# Fitting a minibinder to a Treponema repeat protein

A tyrosine sits amid a loop of mostly small residues, with neighbouring strands completing the binding site. The target is a Listeria/Bacterioides repeat-containing protein from Treponema, possibly a single domain of it.

Target sequence: MTGDDSKTIEYKLSFSANGGTGEMESITKEENEKINLPAVKFSRTGFEFLNWNTVADGSGTSYADSAEFIFNADTTLHAQWKEKKAAPSNPENPTQPQNP

The starting minibinder, 93 residues long: SIRMKKMELESAANNLITTLKQGKLDEDVLEKMIKNLMKASYDLVKEAGSKEVFLFALKNMDRIKKSMKKYKVSSKIFDKHIKEFLKAVKKLQ

Every structure and every change in binding here is computed, and none is confirmed by measurement. Each round makes replacements in the working design, the best binder so far, and is judged against it. Residues belong to the binder unless marked as the target's.

## Round 1

How do serine 11 to valine and asparagine 36 to alanine affect the binder? It probably outperforms the starting design, and both replacements carry forward.

In helix 1, Ser11 hydrogen-bonds to target Glu68 and touches target Ile70. Val11 gives up the bond but nestles against target Lys34, Glu68 and Ile70, whose carbon chains may suit a nonpolar neighbour. Ala36 loses a faint contact with target Thr61, while Asn15 shifts its backbone bonding from target Glu68 to target Ser62 and Ala64. Either replacement could be responsible.

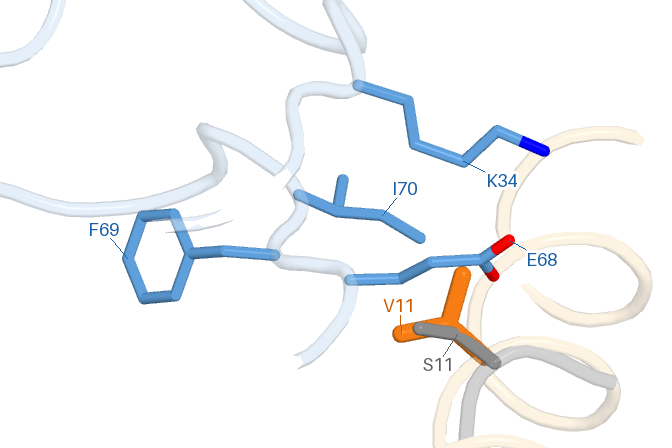
Serine 11 to valine, with the old side chain gray, the new one orange, and target Lys34, Glu68, Phe69 and Ile70 blue. Each close-up shows one of several predicted models, with close polar atoms joined by dashes; some don't hold up in repeat predictions, and the text doesn't count them.

## Round 2

Were the binder to carry methionine 33 to phenylalanine, alanine 36 to asparagine and tyrosine 71 to arginine, how would it fare? Likely far better, so this becomes the working design.

In helix 2, Met33 reaches only target Ser62, whereas the Phe33 ring spreads across target Asn51, Ser62, Tyr63 and Ala64. The restored Asn36 meets target Thr61 and bonds to the backbone of target Ser62. Elsewhere, Asp26 gains a salt bridge with target Lys82. Position 71, in helix 3, has no steady contact either way. Fuller coverage of the target loop plausibly helps, though no replacement is tested alone.

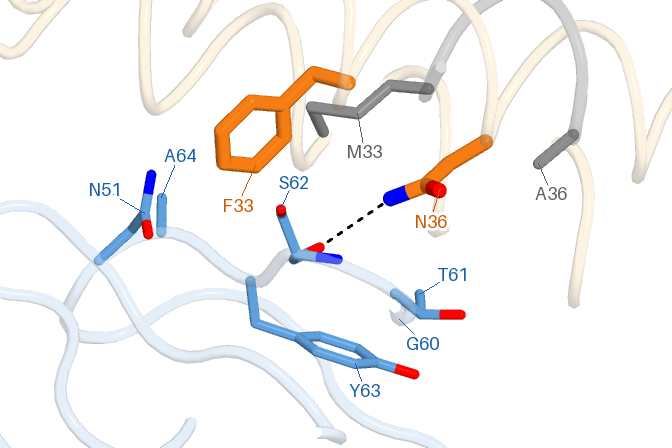
Methionine 33 to phenylalanine and alanine 36 to asparagine, beside target Asn51 and Gly60 through Ala64.

## Round 3

Do asparagine 15 to histidine and glutamine 22 to leucine gain affinity? No, predicted affinity falls sharply.

Asn15 and Gln22 hydrogen-bond to the target backbone at Ala64 and Asp65, respectively. Leucine's side chain cannot do this, and histidine has a different geometry. The variant cannot be placed reliably, so losing those bonds is only an inference.

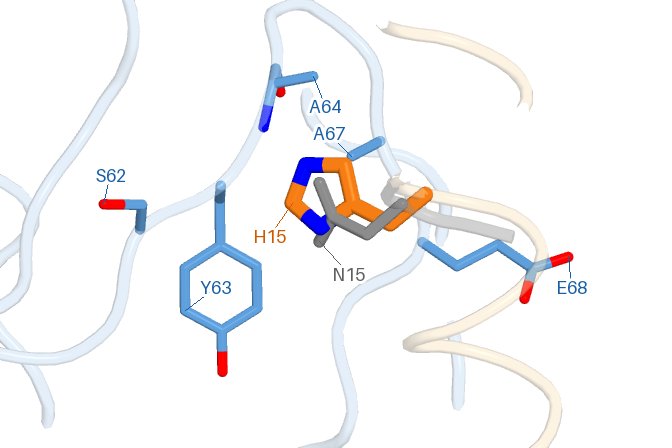
Asparagine 15 to histidine, overlaid on the earlier pose near target Ser62, Tyr63 and Ala64.

## Round 4

Take glutamate 8 to aspartate, glutamine 22 to lysine and valine 29 to alanine: better binder, worse or equivalent? Much worse, by prediction.

Glu8 rests against target Ile70 and Val29 against target Leu50, and both replacements shorten the reach. Lysine may also fail to reproduce Gln22's backbone bond. No dependable structure emerges to separate these possibilities.

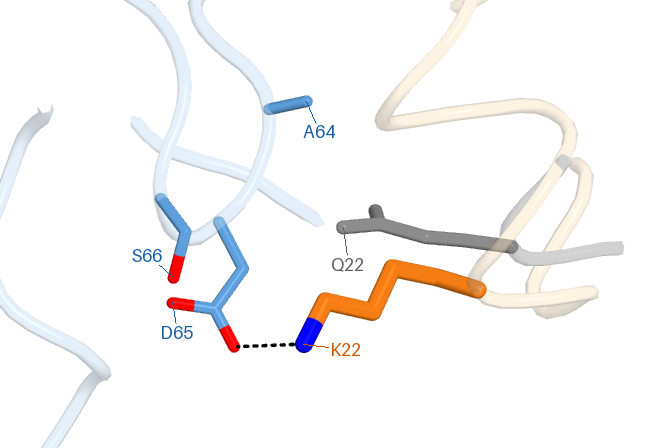
Glutamine 22 to lysine, near target Ala64, Asp65 and Ser66.

## Round 5

How would you describe the impact of threonine 18 to arginine, valine 29 to leucine and phenylalanine 33 to leucine? Strongly negative, most likely.

Thr18 sits against target Ala64, but Arg18 only grazes target Asn36 and Ser66. Position 29 moves from target Leu50 to target Asn51, and Leu33 merely brushes target Ser62. Asn15 and Gln22 lose their bonds to the target loop, suggesting that the whole grip shifts.

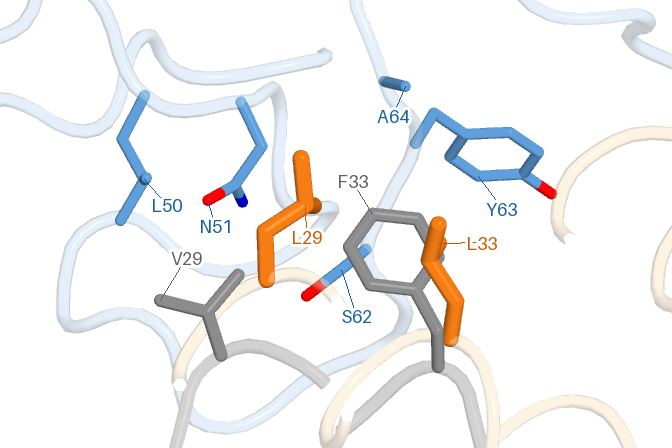
Phenylalanine 33 to leucine and valine 29 to leucine, beside target Leu50, Asn51 and Ser62 through Ala64.

## Round 6

How do asparagine 15 to arginine, phenylalanine 33 to isoleucine and asparagine 36 to leucine affect the binder? It probably underperforms the working design by a wide margin.

All three original residues hold the target loop. The new arrangement is uncertain, but removing backbone-binding amides along with a broad ring plausibly costs both hydrogen bonding and packing.

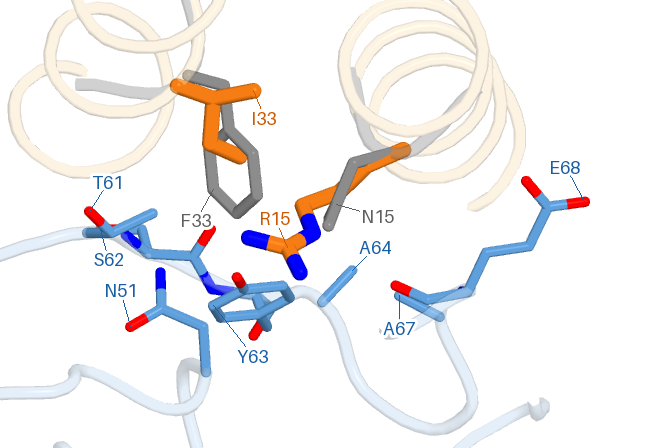
Asparagine 15 to arginine and phenylalanine 33 to isoleucine, overlaid on the earlier pose near target Asn51 and Thr61 through Ala64.

## Round 7

With methionine 7 to tyrosine, asparagine 14 to arginine and valine 29 to tyrosine, how would the binder fare? Likely far worse.

Met7 lies against target Ile70, Asn14 bonds to target Glu68, and Val29 meets target Leu50. Arginine could in principle pair with glutamate, but these larger side chains may crowd the target strands. There is no trustworthy pose to check.

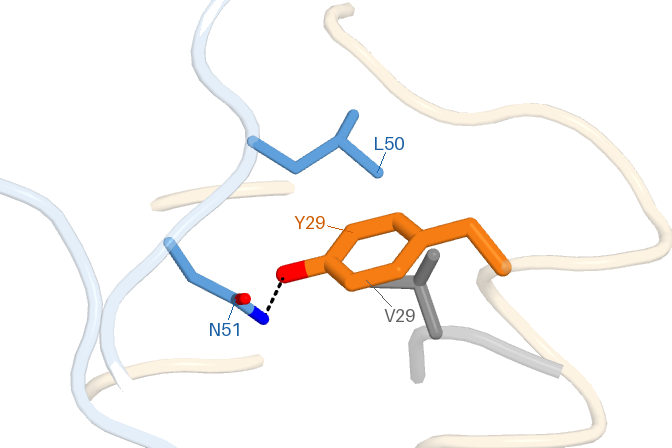
Valine 29 to tyrosine, beside target Leu50 and Asn51.

## Round 8

Do asparagine 14 to histidine, aspartate 26 to glutamate and phenylalanine 33 to glutamine raise affinity? No, computed affinity drops steeply.

The variant's placement is unresolved. Glu26, in a binder loop, keeps the charge that pairs with target Lys82 but adds length. His14 may disturb the bond to target Glu68, and Gln33 lacks the flat face that covers the target loop.

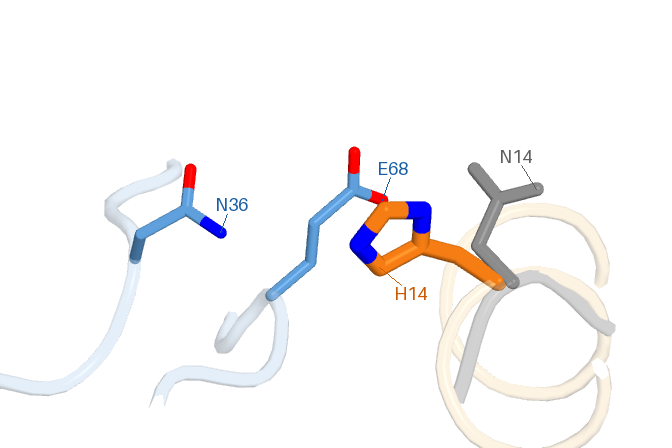
Asparagine 14 to histidine, overlaid on the earlier pose near target Asn36 and Glu68.

## Round 9

Consider threonine 19 to phenylalanine, serine 41 to asparagine and leucine 44 to isoleucine: better, worse or equivalent? A better binder is predicted, and all three join the working design.

Thr19 skims target Ala64, and Phe19 skims target Leu50 as well. Positions 41 and 44, in helix 2, make no lasting target contact before or after. Asn36 gains a bond to the backbone of target Gly60, which hints at an indirect effect, but the replacements' own contacts do not explain the gain.

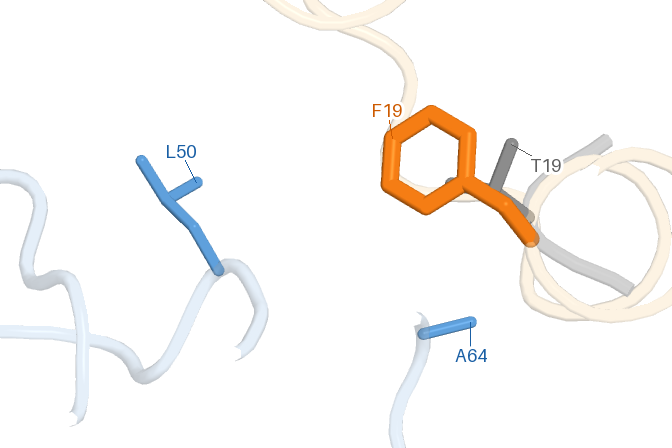
Threonine 19 to phenylalanine, near target Leu50 and Ala64.

## Round 10

What is the impact of asparagine 14 to histidine, threonine 18 to serine and aspartate 26 to arginine? Very negative, most likely.

Arg26 puts a positive charge where Asp26 pairs with target Lys82. Ser18 drops a methyl group beside target Ala64, and His14 alters the partner of target Glu68. Repulsion is a reasonable suspect, although the modelled complex is too uncertain to show it.

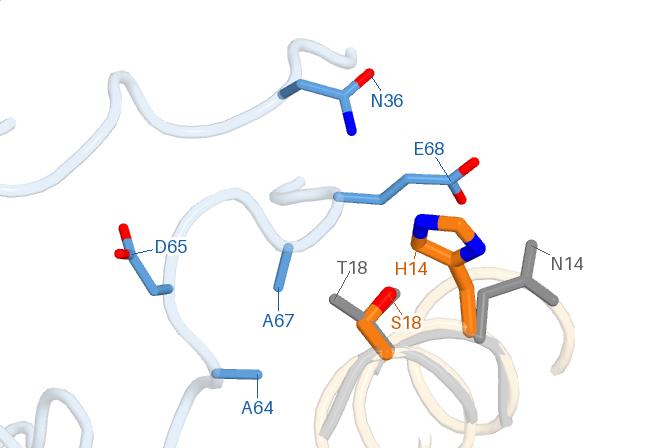
Asparagine 14 to histidine and threonine 18 to serine, overlaid on the earlier pose near target Ala64 and Glu68.

## Round 11

How do methionine 7 to arginine, glutamine 22 to glycine and phenylalanine 33 to histidine affect the binder? It probably falls far short of the working design.

With no convincing pose, chemistry is our guide. Arg7 brings charge to nonpolar target Ile70, Gly22 has no side chain to bond with target Asp65, and His33 offers a smaller, more polar ring.

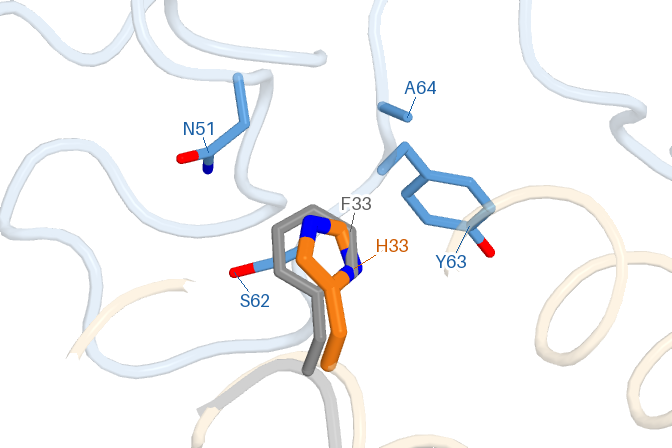
Phenylalanine 33 to histidine, overlaid on the earlier pose near target Asn51 and Ser62 through Ala64.

## Round 12

Were the binder to carry glutamate 8 to glutamine and phenylalanine 19 to methionine, how would it fare? Likely much worse.

Both positions firm up their light contacts, Gln8 with target Ile70 and Met19 with target Ser62 and Ala64. Yet Phe33 loses target Asn51, Tyr63 and Ala64. Met19 may compete for the ring's space, so that a local gain costs a neighbour more.

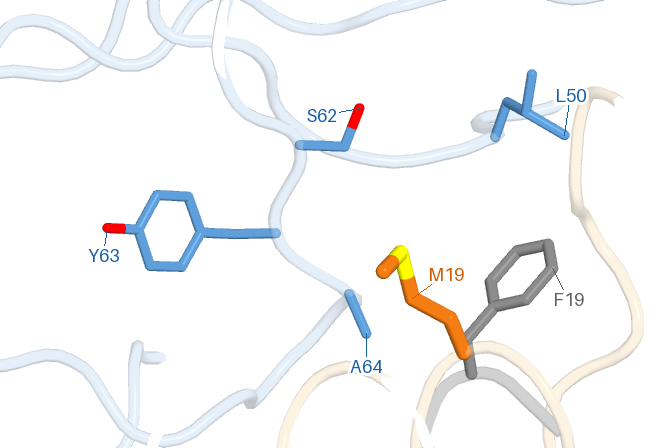
Phenylalanine 19 to methionine, beside target Leu50 and Ser62 through Ala64.

## Round 13

Do methionine 7 to arginine, valine 11 to tyrosine and glutamine 22 to glutamate improve affinity? No, a large loss is expected.

Arg7 keeps only glancing contact with target Ile70 and Asn32, and Tyr11 loses target Glu68. Glu22 bonds to the target backbone at Asp65 and Ser66, but brings its negative charge near that aspartate. Asn36 also lets go of target Thr61 and Ser62. Repulsion and poorer seating may outweigh the added bonding.

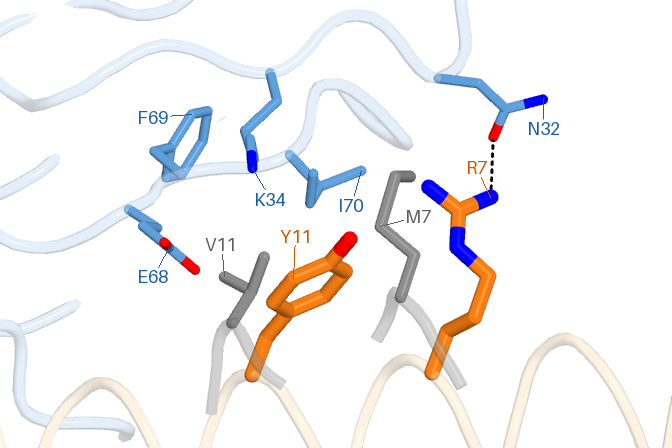
Valine 11 to tyrosine and methionine 7 to arginine, beside target Asn32, Lys34 and Glu68 through Ile70.

## Round 14

Take methionine 4 to serine, asparagine 15 to histidine and phenylalanine 33 to serine: better, worse or equivalent? Far worse, the prediction says.

Met4 leans on target Asn32, while Asn15 and Phe33 both meet target Tyr63. The serines are probably too small to fill the vacated space, and histidine may miss Asn15's backbone bonds. The new contacts cannot be assigned with confidence.

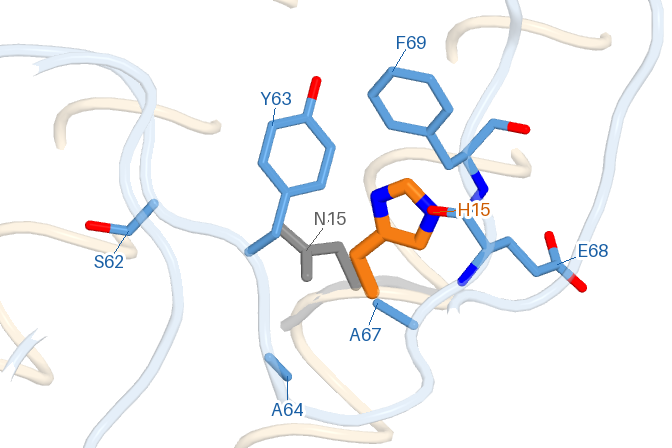
Asparagine 15 to histidine, overlaid on the earlier pose near target Ser62 through Ala64 and Ala67 through Phe69.

## Round 15

How would you describe the impact of glutamine 22 to glutamate, aspartate 26 to serine and valine 29 to isoleucine? Heavily negative, most likely.

Glu22 loses the backbone bond to target Asp65, and Ser26 forfeits the salt bridge with target Lys82. Ile29 fits against target Leu50 more closely than valine does, apparently without making up for the polar losses.

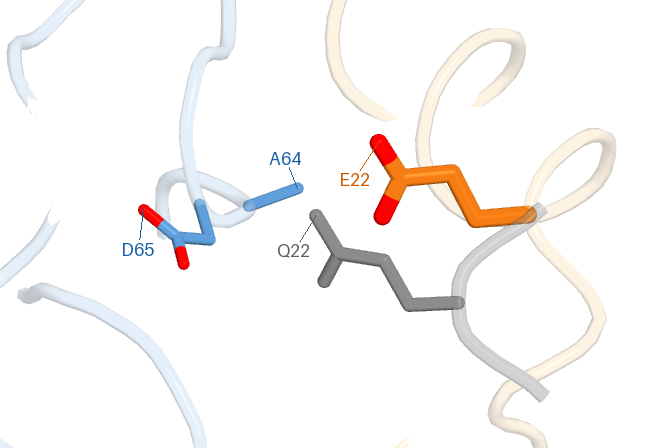
Glutamine 22 to glutamate, near target Ala64 and Asp65.

## Round 16

How do methionine 7 to isoleucine and valine 11 to methionine affect the binder? It probably trails the working design badly.

The shorter, branched Ile7 scarcely reaches target Ile70. Met11 keeps valine's partners and adds target Phe69. Lost reach or added bulk could matter, but these modest contact changes hardly explain so large a drop.

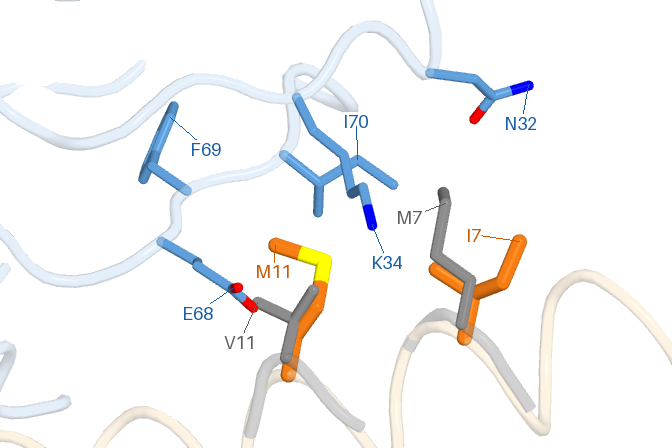
Valine 11 to methionine and methionine 7 to isoleucine, beside target Asn32, Lys34 and Glu68 through Ile70.

## What this target wants

The best design comes from round 9 and is predicted to bind far better than the start, with a confidently modelled interface. It carries Val11, Phe19, Phe33, Asn41, Ile44 and Arg71, with Asn36 restored.

Its sequence: SIRMKKMELEVAANNLITFLKQGKLDEDVLEKFIKNLMKANYDIVKEAGSKEVFLFALKNMDRIKKSMKKRKVSSKIFDKHIKEFLKAVKKLQ

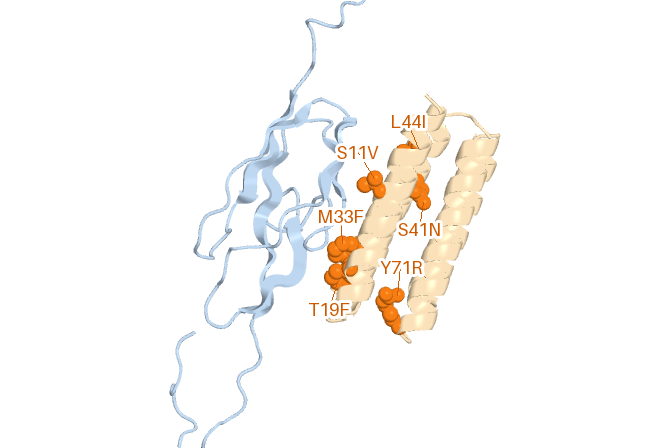
The final complex, with the target pale blue, the binder pale orange and side chains that differ from the start as orange spheres.

Because replacements always come in groups, preferences at single positions are inferences. Along the target strands, the predictions favor flexible Met4 and Met7 against target Asn32 and Ile70, compact nonpolar Val11 beside target Lys34, and Asn14 bonding to target Glu68. They also favor acidic Asp26 opposite target Lys82.

Around target Tyr63, they favor a broad aromatic ring at 33, threonine at 18, and neutral amides at 15, 22 and 36 that bond to the loop's backbone. They disfavor designs that replace Phe33 or those amides, bring negative charge near target Asp65, give up the salt bridge, or enlarge the side chains at 11 and 14.